# Side-chain choices in a nanobody against a YciI family protein

A histidine among largely nonpolar neighbours marks the site on this target, a bacterial YciI family protein. The surface combines helices, strands and loops, and the binder is a nanobody. All structures and outcomes here are computed predictions, not laboratory measurements.

Target sequence: MRFLTMVKGSENAGQPPQSLMEAIGKLGEEATIAGVLVETGALGPSGLGARIRIGGGKLDVTDGAFGEGTELVGGYAVYEVESKEEALHWGRRFAQLHADHWPEWTGEVEIRQVVFRQ

Starting nanobody: QVQLQESGGGLVMTGGSLRLSCAVSGRTSDIQAYAWFRQAPGKEREFVSGMIWFNGNTYSADSVKDRFTISRDKTKNTVYLQMNSLKPEDTAVYYCAAAEFASYFGGFSRFAMDYWGQGTQVTVSS

This is the structural model for those sequences.
């Protein structure tokens, strides 16, 4: 089973603590050795991106920064695991590192199954 | 392709300082992160310090965070590791590494790096 896991937060949260990034790196090595981490990346700031809203038969394009108060996907991982429970296990460990090393930060880890592949 | 060449290693006394350089050449416009790793005999290659290129944010392992500083010179395409208050435990081969993608879930894992230098020996004597 394949899951897309996304970390979301404010672009204005500041730099993650060094201890958090070290712990995330160790978790990523463990997931890679276990054969479950298929792909991962970081997303640039919204100023390097675009958003197209669709509604009422019209397009509303935002080219660049998406505005204050928007929680954005800052990074992602694709996990290949045997169950949703296993995907949640990896996702909870990742989220717990933020709680442990960066308690002032607020955000979200969203875990979604990839159900259609080509 | 990207080429990385480390220099500045050598023998130094405990408490001393050393600055490593990593000359970067080739198609560097695609590189999003640089890092220093080290490998002591009989151990795995481990993360030391890293930098996200576009914003200059830096990260260091807890064992070195108050003693080692990664920096850059954009005009020379060079990445540095300033090592202060050196200890015998810092004795290792030091590698410069680069990645085409910065990774959050992978962090500065050795598995996240696409390019590696040949390494430079640092020996810290008591």

Numbering runs sequentially along each chain, without an antibody scheme. Each variant is made from the parent, the best design so far, and compared with it.

## p.Tyr59Leu + p.Tyr104Phe + p.Gly106Tyr

What happens when two tyrosines are replaced and another is introduced? The variant comes out far behind in the prediction, with no reliable placement. In the parent, CDR2 Tyr59 lies against target Gln15, Pro16 and Met21, CDR3 Tyr104 hydrogen-bonds to target His98, and Gly106 grazes the surface. A lost hydroxyl or added bulk could be responsible.

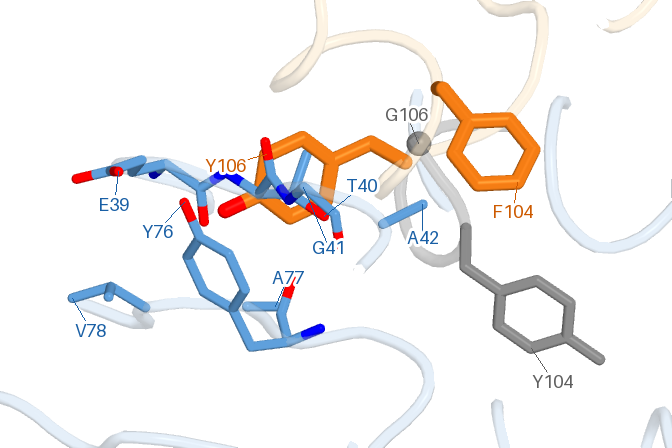
Substitutions p.Tyr104Phe + p.Gly106Tyr are overlaid on the parent's pose near target Thr40, Ala42 and Tyr76, with old side chains gray, new ones orange and target residues blue. Dashes in these pictures mark polar contacts in a single prediction; only those that persist from model to model count as bonds in the text.

## p.Arg110His

Can histidine stand in for this CDR3 arginine? It gives a poorer predicted binder. The parent's Arg110 forms a salt bridge with Glu29 on a target helix, while the variant's placement is uncertain. Histidine, shorter and mostly neutral, probably cannot maintain that pairing.

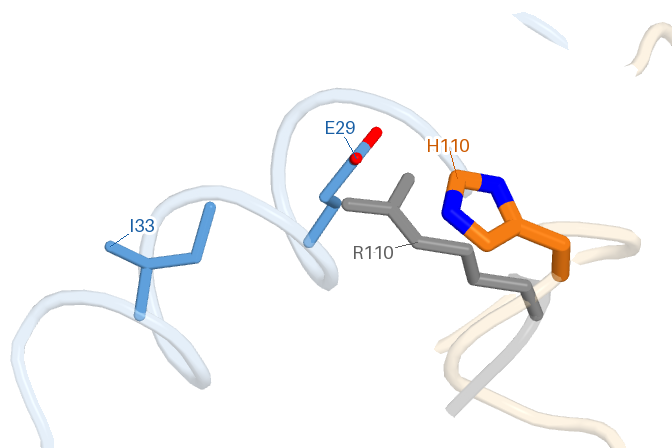
Substitution p.Arg110His appears beside target Glu29 and Ile33.

## p.Ser109Thr

How does an extra methyl group on this CDR3 serine fare? The variant falls behind in the prediction. The parent's Ser109 rests against target Glu29. Threonine's branching might fit awkwardly, but without a dependable model of the variant the cause stays open.

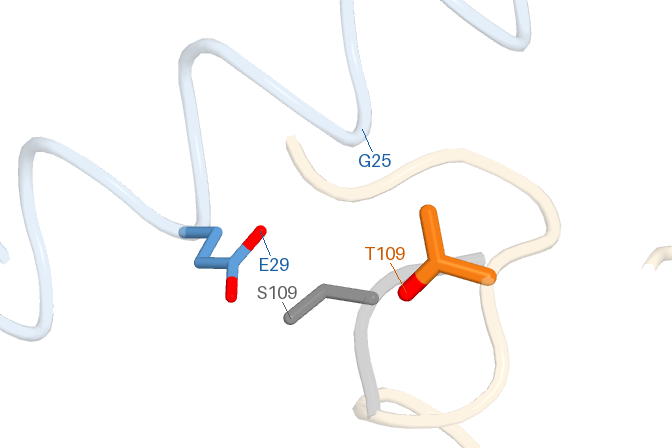
Substitution p.Ser109Thr is drawn with target Gly25 and Glu29.

## p.Tyr104Met + p.Phe105Asn + p.Phe111Glu

What follows from removing three aromatic rings from CDR3? Predicted binding is much poorer, and no clear pose emerges. The parent's Tyr104 nestles among target Val7, Met21, Ile24 and Phe94, its Phe105 covers the target's strands, and its Phe111 meets target Glu29, Thr32 and Ile33. Lost nonpolar packing is a likely cause, perhaps compounded by placing a negative charge near that glutamate.

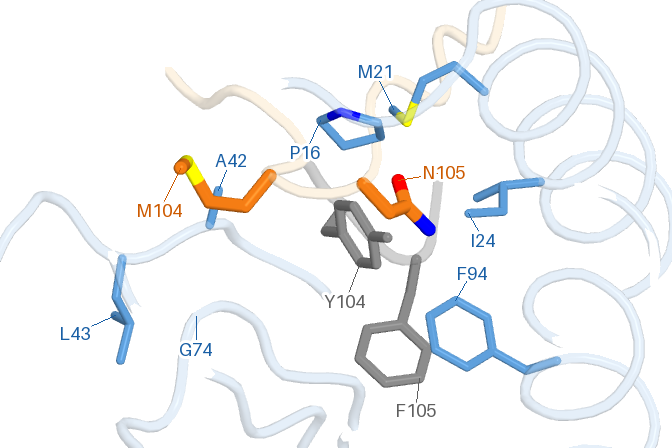
Substitutions p.Tyr104Met + p.Phe105Asn are overlaid on the parent's pose near target Met21, Ile24 and Phe94.

## p.Phe54Leu + p.Ala102Val + p.Ser103Gly

How does leucine in CDR2 combine with valine and glycine in CDR3? The prediction puts this variant behind. In the parent, Phe54 touches target Pro45, Ala102 pairs backbone to backbone with target Ala42, and Ser103 hydrogen-bonds to target Thr40. Glycine removes a hydroxyl and may loosen the loop, although the variant's contacts are unresolved.

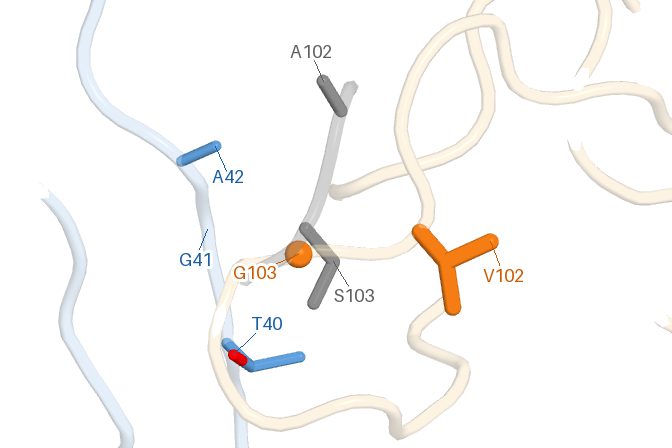
Substitutions p.Ala102Val + p.Ser103Gly appear with target Thr40, Gly41 and Ala42.

## p.Gly107Ala

What does a methyl group do at this CDR3 glycine? The variant comes out about level in the prediction, and the parent is kept. Binder Gly107 only skims target Met21, Ile24 and Gly25, whereas alanine settles against Ile24. An added contact need not bring an advantage.

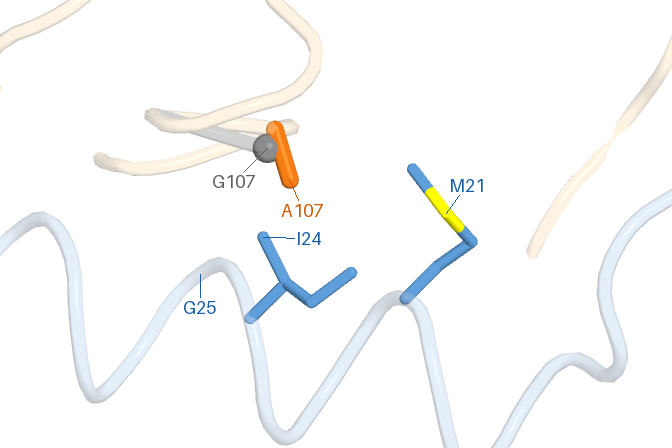
Substitution p.Gly107Ala is shown beside target Met21, Ile24 and Gly25.

## p.Ala102Val + p.Ser103Gly + p.Phe111Tyr

What if the valine and glycine pair accompanies a tyrosine at 111? This is a poorer predicted binder, with no trustworthy pose. Tyrosine adds a hydroxyl to a ring that lay against target Glu29, Thr32 and Ile33. Suspicion falls on the recurring pair beside target Thr40 and Ala42, but no substitution is isolated.

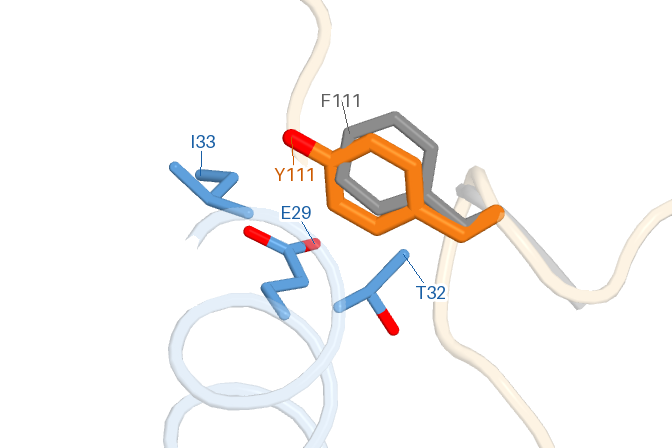
Substitution p.Phe111Tyr is overlaid on the parent's pose near target Glu29, Thr32 and Ile33.

## p.Phe105His

Is one ring as good as another at this CDR3 position? Histidine comes out behind in the prediction. The parent's Phe105 contacts target strand residues Thr5, Met6, Val7, Gly75, Tyr76 and Ala77, plus helical Phe94. The variant cannot be placed reliably, and its smaller, polar ring probably suits this largely nonpolar patch less well.

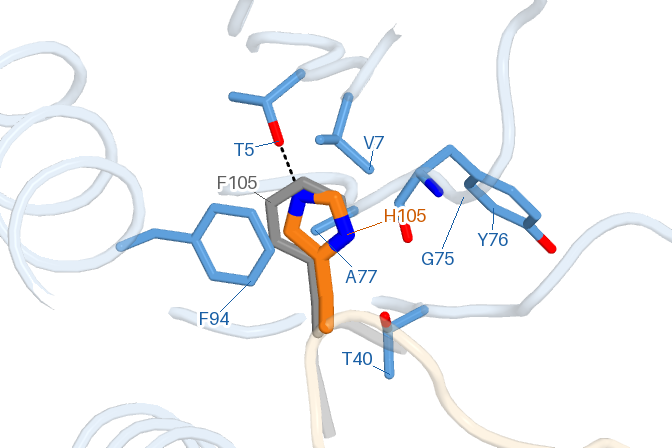
Substitution p.Phe105His appears among target Thr5, Val7, Tyr76, Ala77 and Phe94.

## p.Gly106Ala

How does alanine fare in place of CDR3 Gly106? It yields a better predicted binder, which becomes the parent. Like glycine, it only brushes target Ile24, Gly25, Gly28 and Thr40. Elsewhere, binder Tyr104 gains contact with target Pro16, while binder Ser109 eases off target Glu29. Alanine may steady the loop, since its own contacts do not explain the gain.

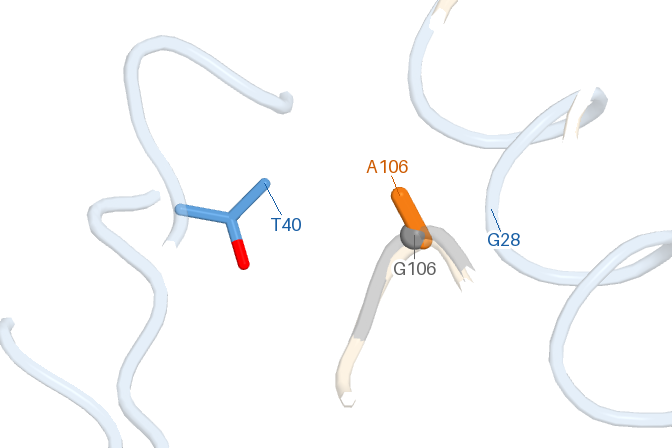
Substitution p.Gly106Ala is drawn with target Gly28 and Thr40.

## p.Ala102Arg + p.Ser103Tyr + p.Ser109Asp

What comes of giving three small CDR3 residues bulk or charge? The variant lands far behind in the prediction and has no settled pose. The parent's Ala102 and Ser103 hydrogen-bond to target Ala42 and Thr40, and its Ser109 sits near target Glu29. Tyrosine might crowd the strand, and aspartate might repel the glutamate.

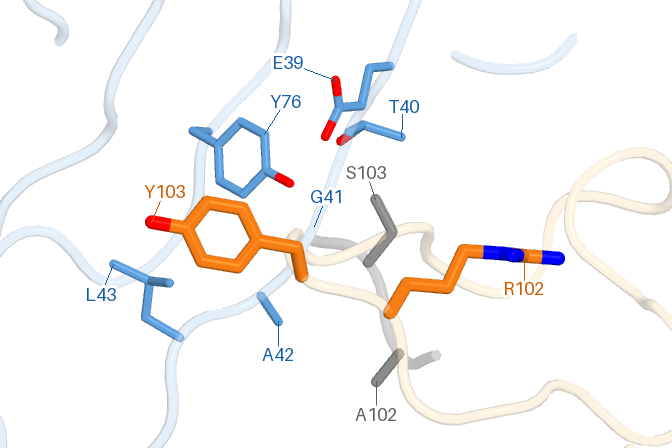
Substitutions p.Ala102Arg + p.Ser103Tyr are overlaid on the parent's pose near target Thr40, Ala42 and Tyr76.

## p.Tyr59Asn + p.Phe105Gly + p.Ser109Tyr

What happens when rings leave positions 59 and 105 and one arrives at 109? Predicted binding is poorer. The nanobody shifts: its Asn59 hydrogen-bonds to target Gln18, and its Tyr109 lies against target Met21, Ile24 and Gly25. However, binder Gly105 keeps none of phenylalanine's strand packing, and binder Asn57 and Thr58 release target Gln15. The new contacts apparently fail to compensate.

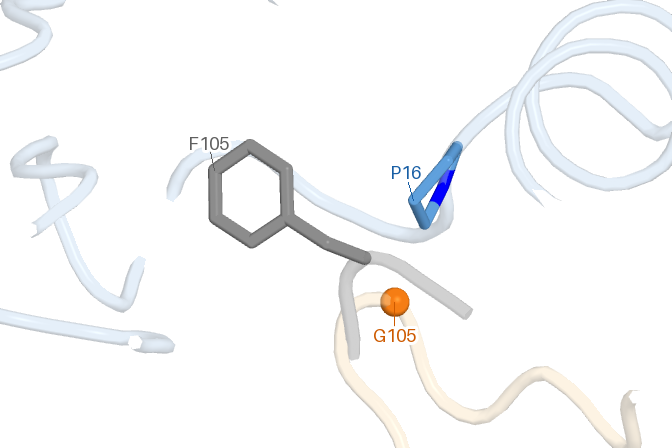
Substitution p.Phe105Gly is shown near target Pro16, with the parent overlaid on the variant's pose.

## p.Asn57Ile + p.Tyr104Asp + p.Phe105Trp

How does isoleucine in CDR2 fare alongside aspartate and tryptophan in CDR3? The result is a far poorer predicted binder whose placement is unclear. The parent's Asn57 touches target Gln15, and its Tyr104 and Phe105 both meet target Val7 and Phe94. Burying aspartate's charge there is probably costly, and tryptophan may be too large.

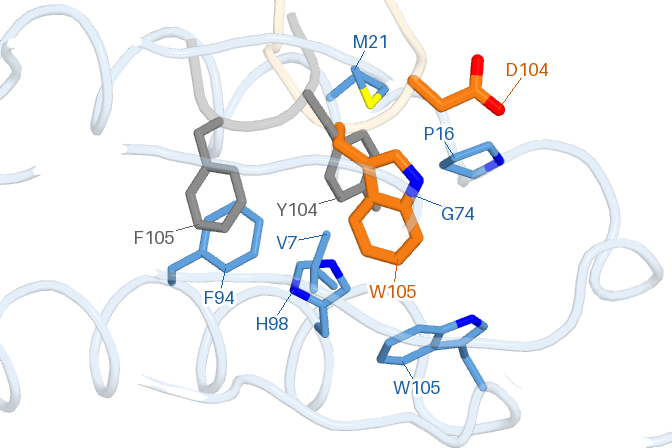
Substitutions p.Tyr104Asp + p.Phe105Trp are overlaid on the parent's pose near target Val7, Phe94 and His98.

## p.Ala33Val + p.Phe101His + p.Ala102Tyr

What about valine in CDR1 with histidine and tyrosine in CDR3? This variant comes out ahead in the prediction, and all three substitutions carry forward. Binder Tyr102 keeps alanine's backbone hydrogen bond to target Ala42 and adds packing against that residue and target Met21. Binder Ser109 also regains target Glu29. Positions 33 and 101 make no consistent contact before or after, so tyrosine is a plausible but unproven contributor.

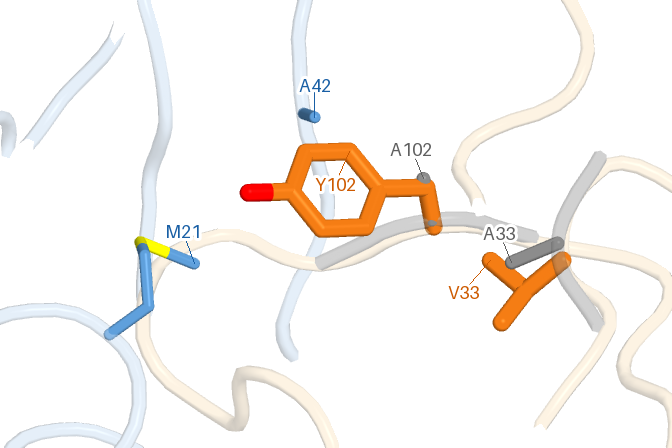
Substitutions p.Ala33Val + p.Ala102Tyr appear with target Met21 and Ala42.

## p.Tyr104Phe

What does removing only this CDR3 hydroxyl do? The variant drops far behind in the prediction, leaving no credible pose. The parent's Tyr104 sits among target Val7, Pro16, Met21, Ile24 and Phe94 while hydrogen-bonding to target His98. Phenylalanine retains the ring, so the missing hydrogen bond is the likeliest explanation.

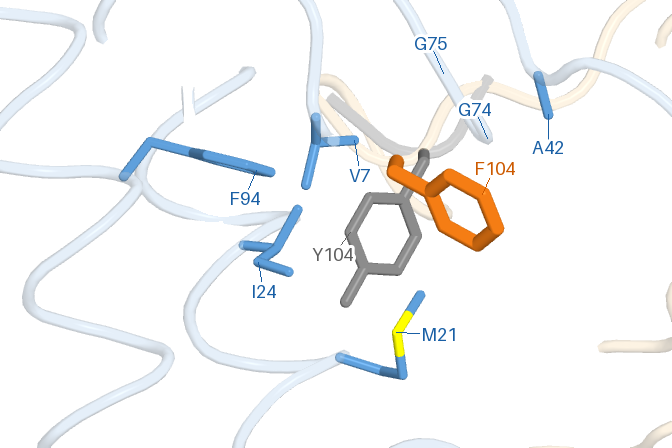
Substitution p.Tyr104Phe is drawn among target Val7, Met21, Ile24 and Phe94.

## p.Asp30Ser + p.Phe54Leu + p.Ala99Ser

How does one substitution in each CDR play out? Together they make a better predicted binder and the new parent. Binder Phe54 touched target Pro45, whereas leucine has no lasting contact, and neither do positions 30 and 99 in either design. The contacts do not explain this improvement.

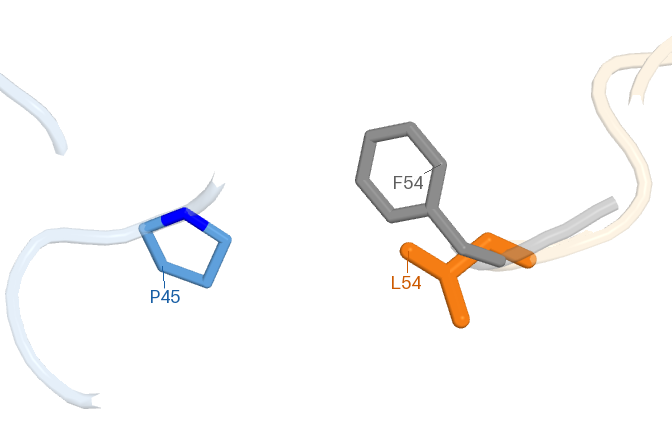
Substitution p.Phe54Leu is shown with target Pro45.

## p.Tyr104Thr + p.Phe105His + p.Gly107Trp

What if CDR3 shrinks at 104 and 105 and grows at 107? The prediction places this variant far behind. In a shifted pose, binder Thr104 retains only target Val7. Binder His105 leaves the strands for target Pro16, His98, Trp102 and Trp105, hydrogen-bonding to the histidine, and binder Trp107 also meets target Pro16. CDR2 loses contacts with target Gln15 and Gln18. A bond to target His98 seems insufficient without the original packing.

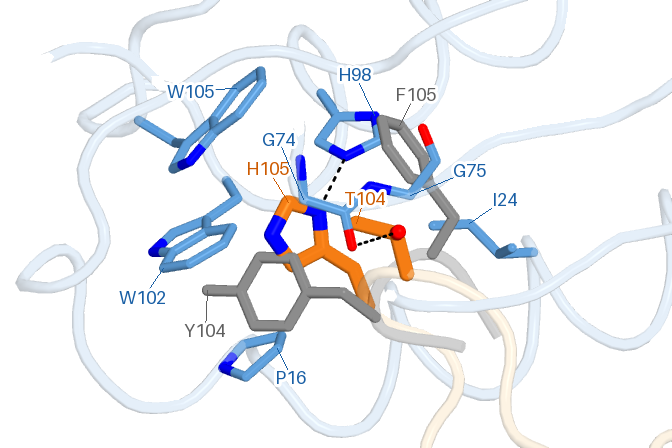
Substitutions p.Tyr104Thr + p.Phe105His appear near target Pro16, His98, Trp102 and Trp105, with the parent overlaid on the variant's pose.

## The resulting design and what the target favors

The best design carries p.Asp30Ser + p.Ala33Val + p.Phe54Leu + p.Ala99Ser + p.Phe101His + p.Ala102Tyr + p.Gly106Ala. It comes out far ahead of the starting nanobody in the prediction, with a confidently modelled interface.

Final sequence: QVQLQESGGGLVMTGGSLRLSCAVSGRTSSIQVYAWFRQAPGKEREFVSGMIWLNGNTYSADSVKDRFTISRDKTKNTVYLQMNSLKPEDTAVYYCAASEHYSYFAGFSRFAMDYWGQGTQVTVSS

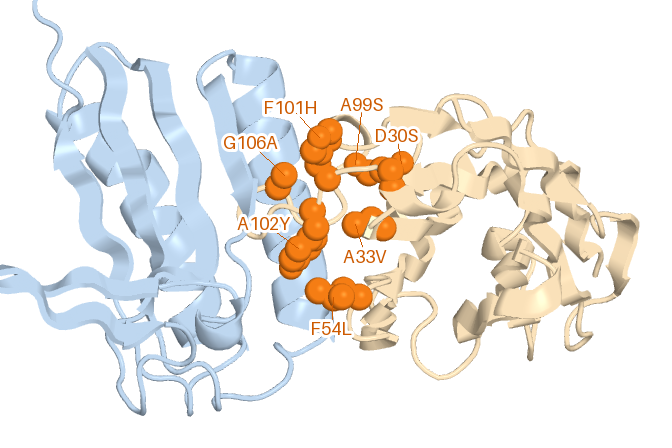
The whole complex shows the target in pale blue and the binder in pale orange, with side chains that differ from the start as orange spheres.

The predictions favor an interface centred on CDR3. Binder position 104 calls for tyrosine, with its ring among nonpolar residues and its hydroxyl available to target His98. Phenylalanine suits 105, over the target's strands, and arginine suits 110, opposite target Glu29. Alanine is preferred to glycine at 106 and serine to threonine at 109, while 107 accepts glycine or alanine.

Support is less direct for binder Tyr102 and Ser103 along target Thr40 to Ala42, binder Phe111 against the target helix, and binder Tyr59 near target Gln15, Gln18 and Met21, because these positions change only in combinations.

The predictions argue against removing the hydroxyl at 104, putting a smaller polar residue at 105, or giving up the salt bridge at 110. They also give little reason to trade the central aromatic packing for new contacts elsewhere.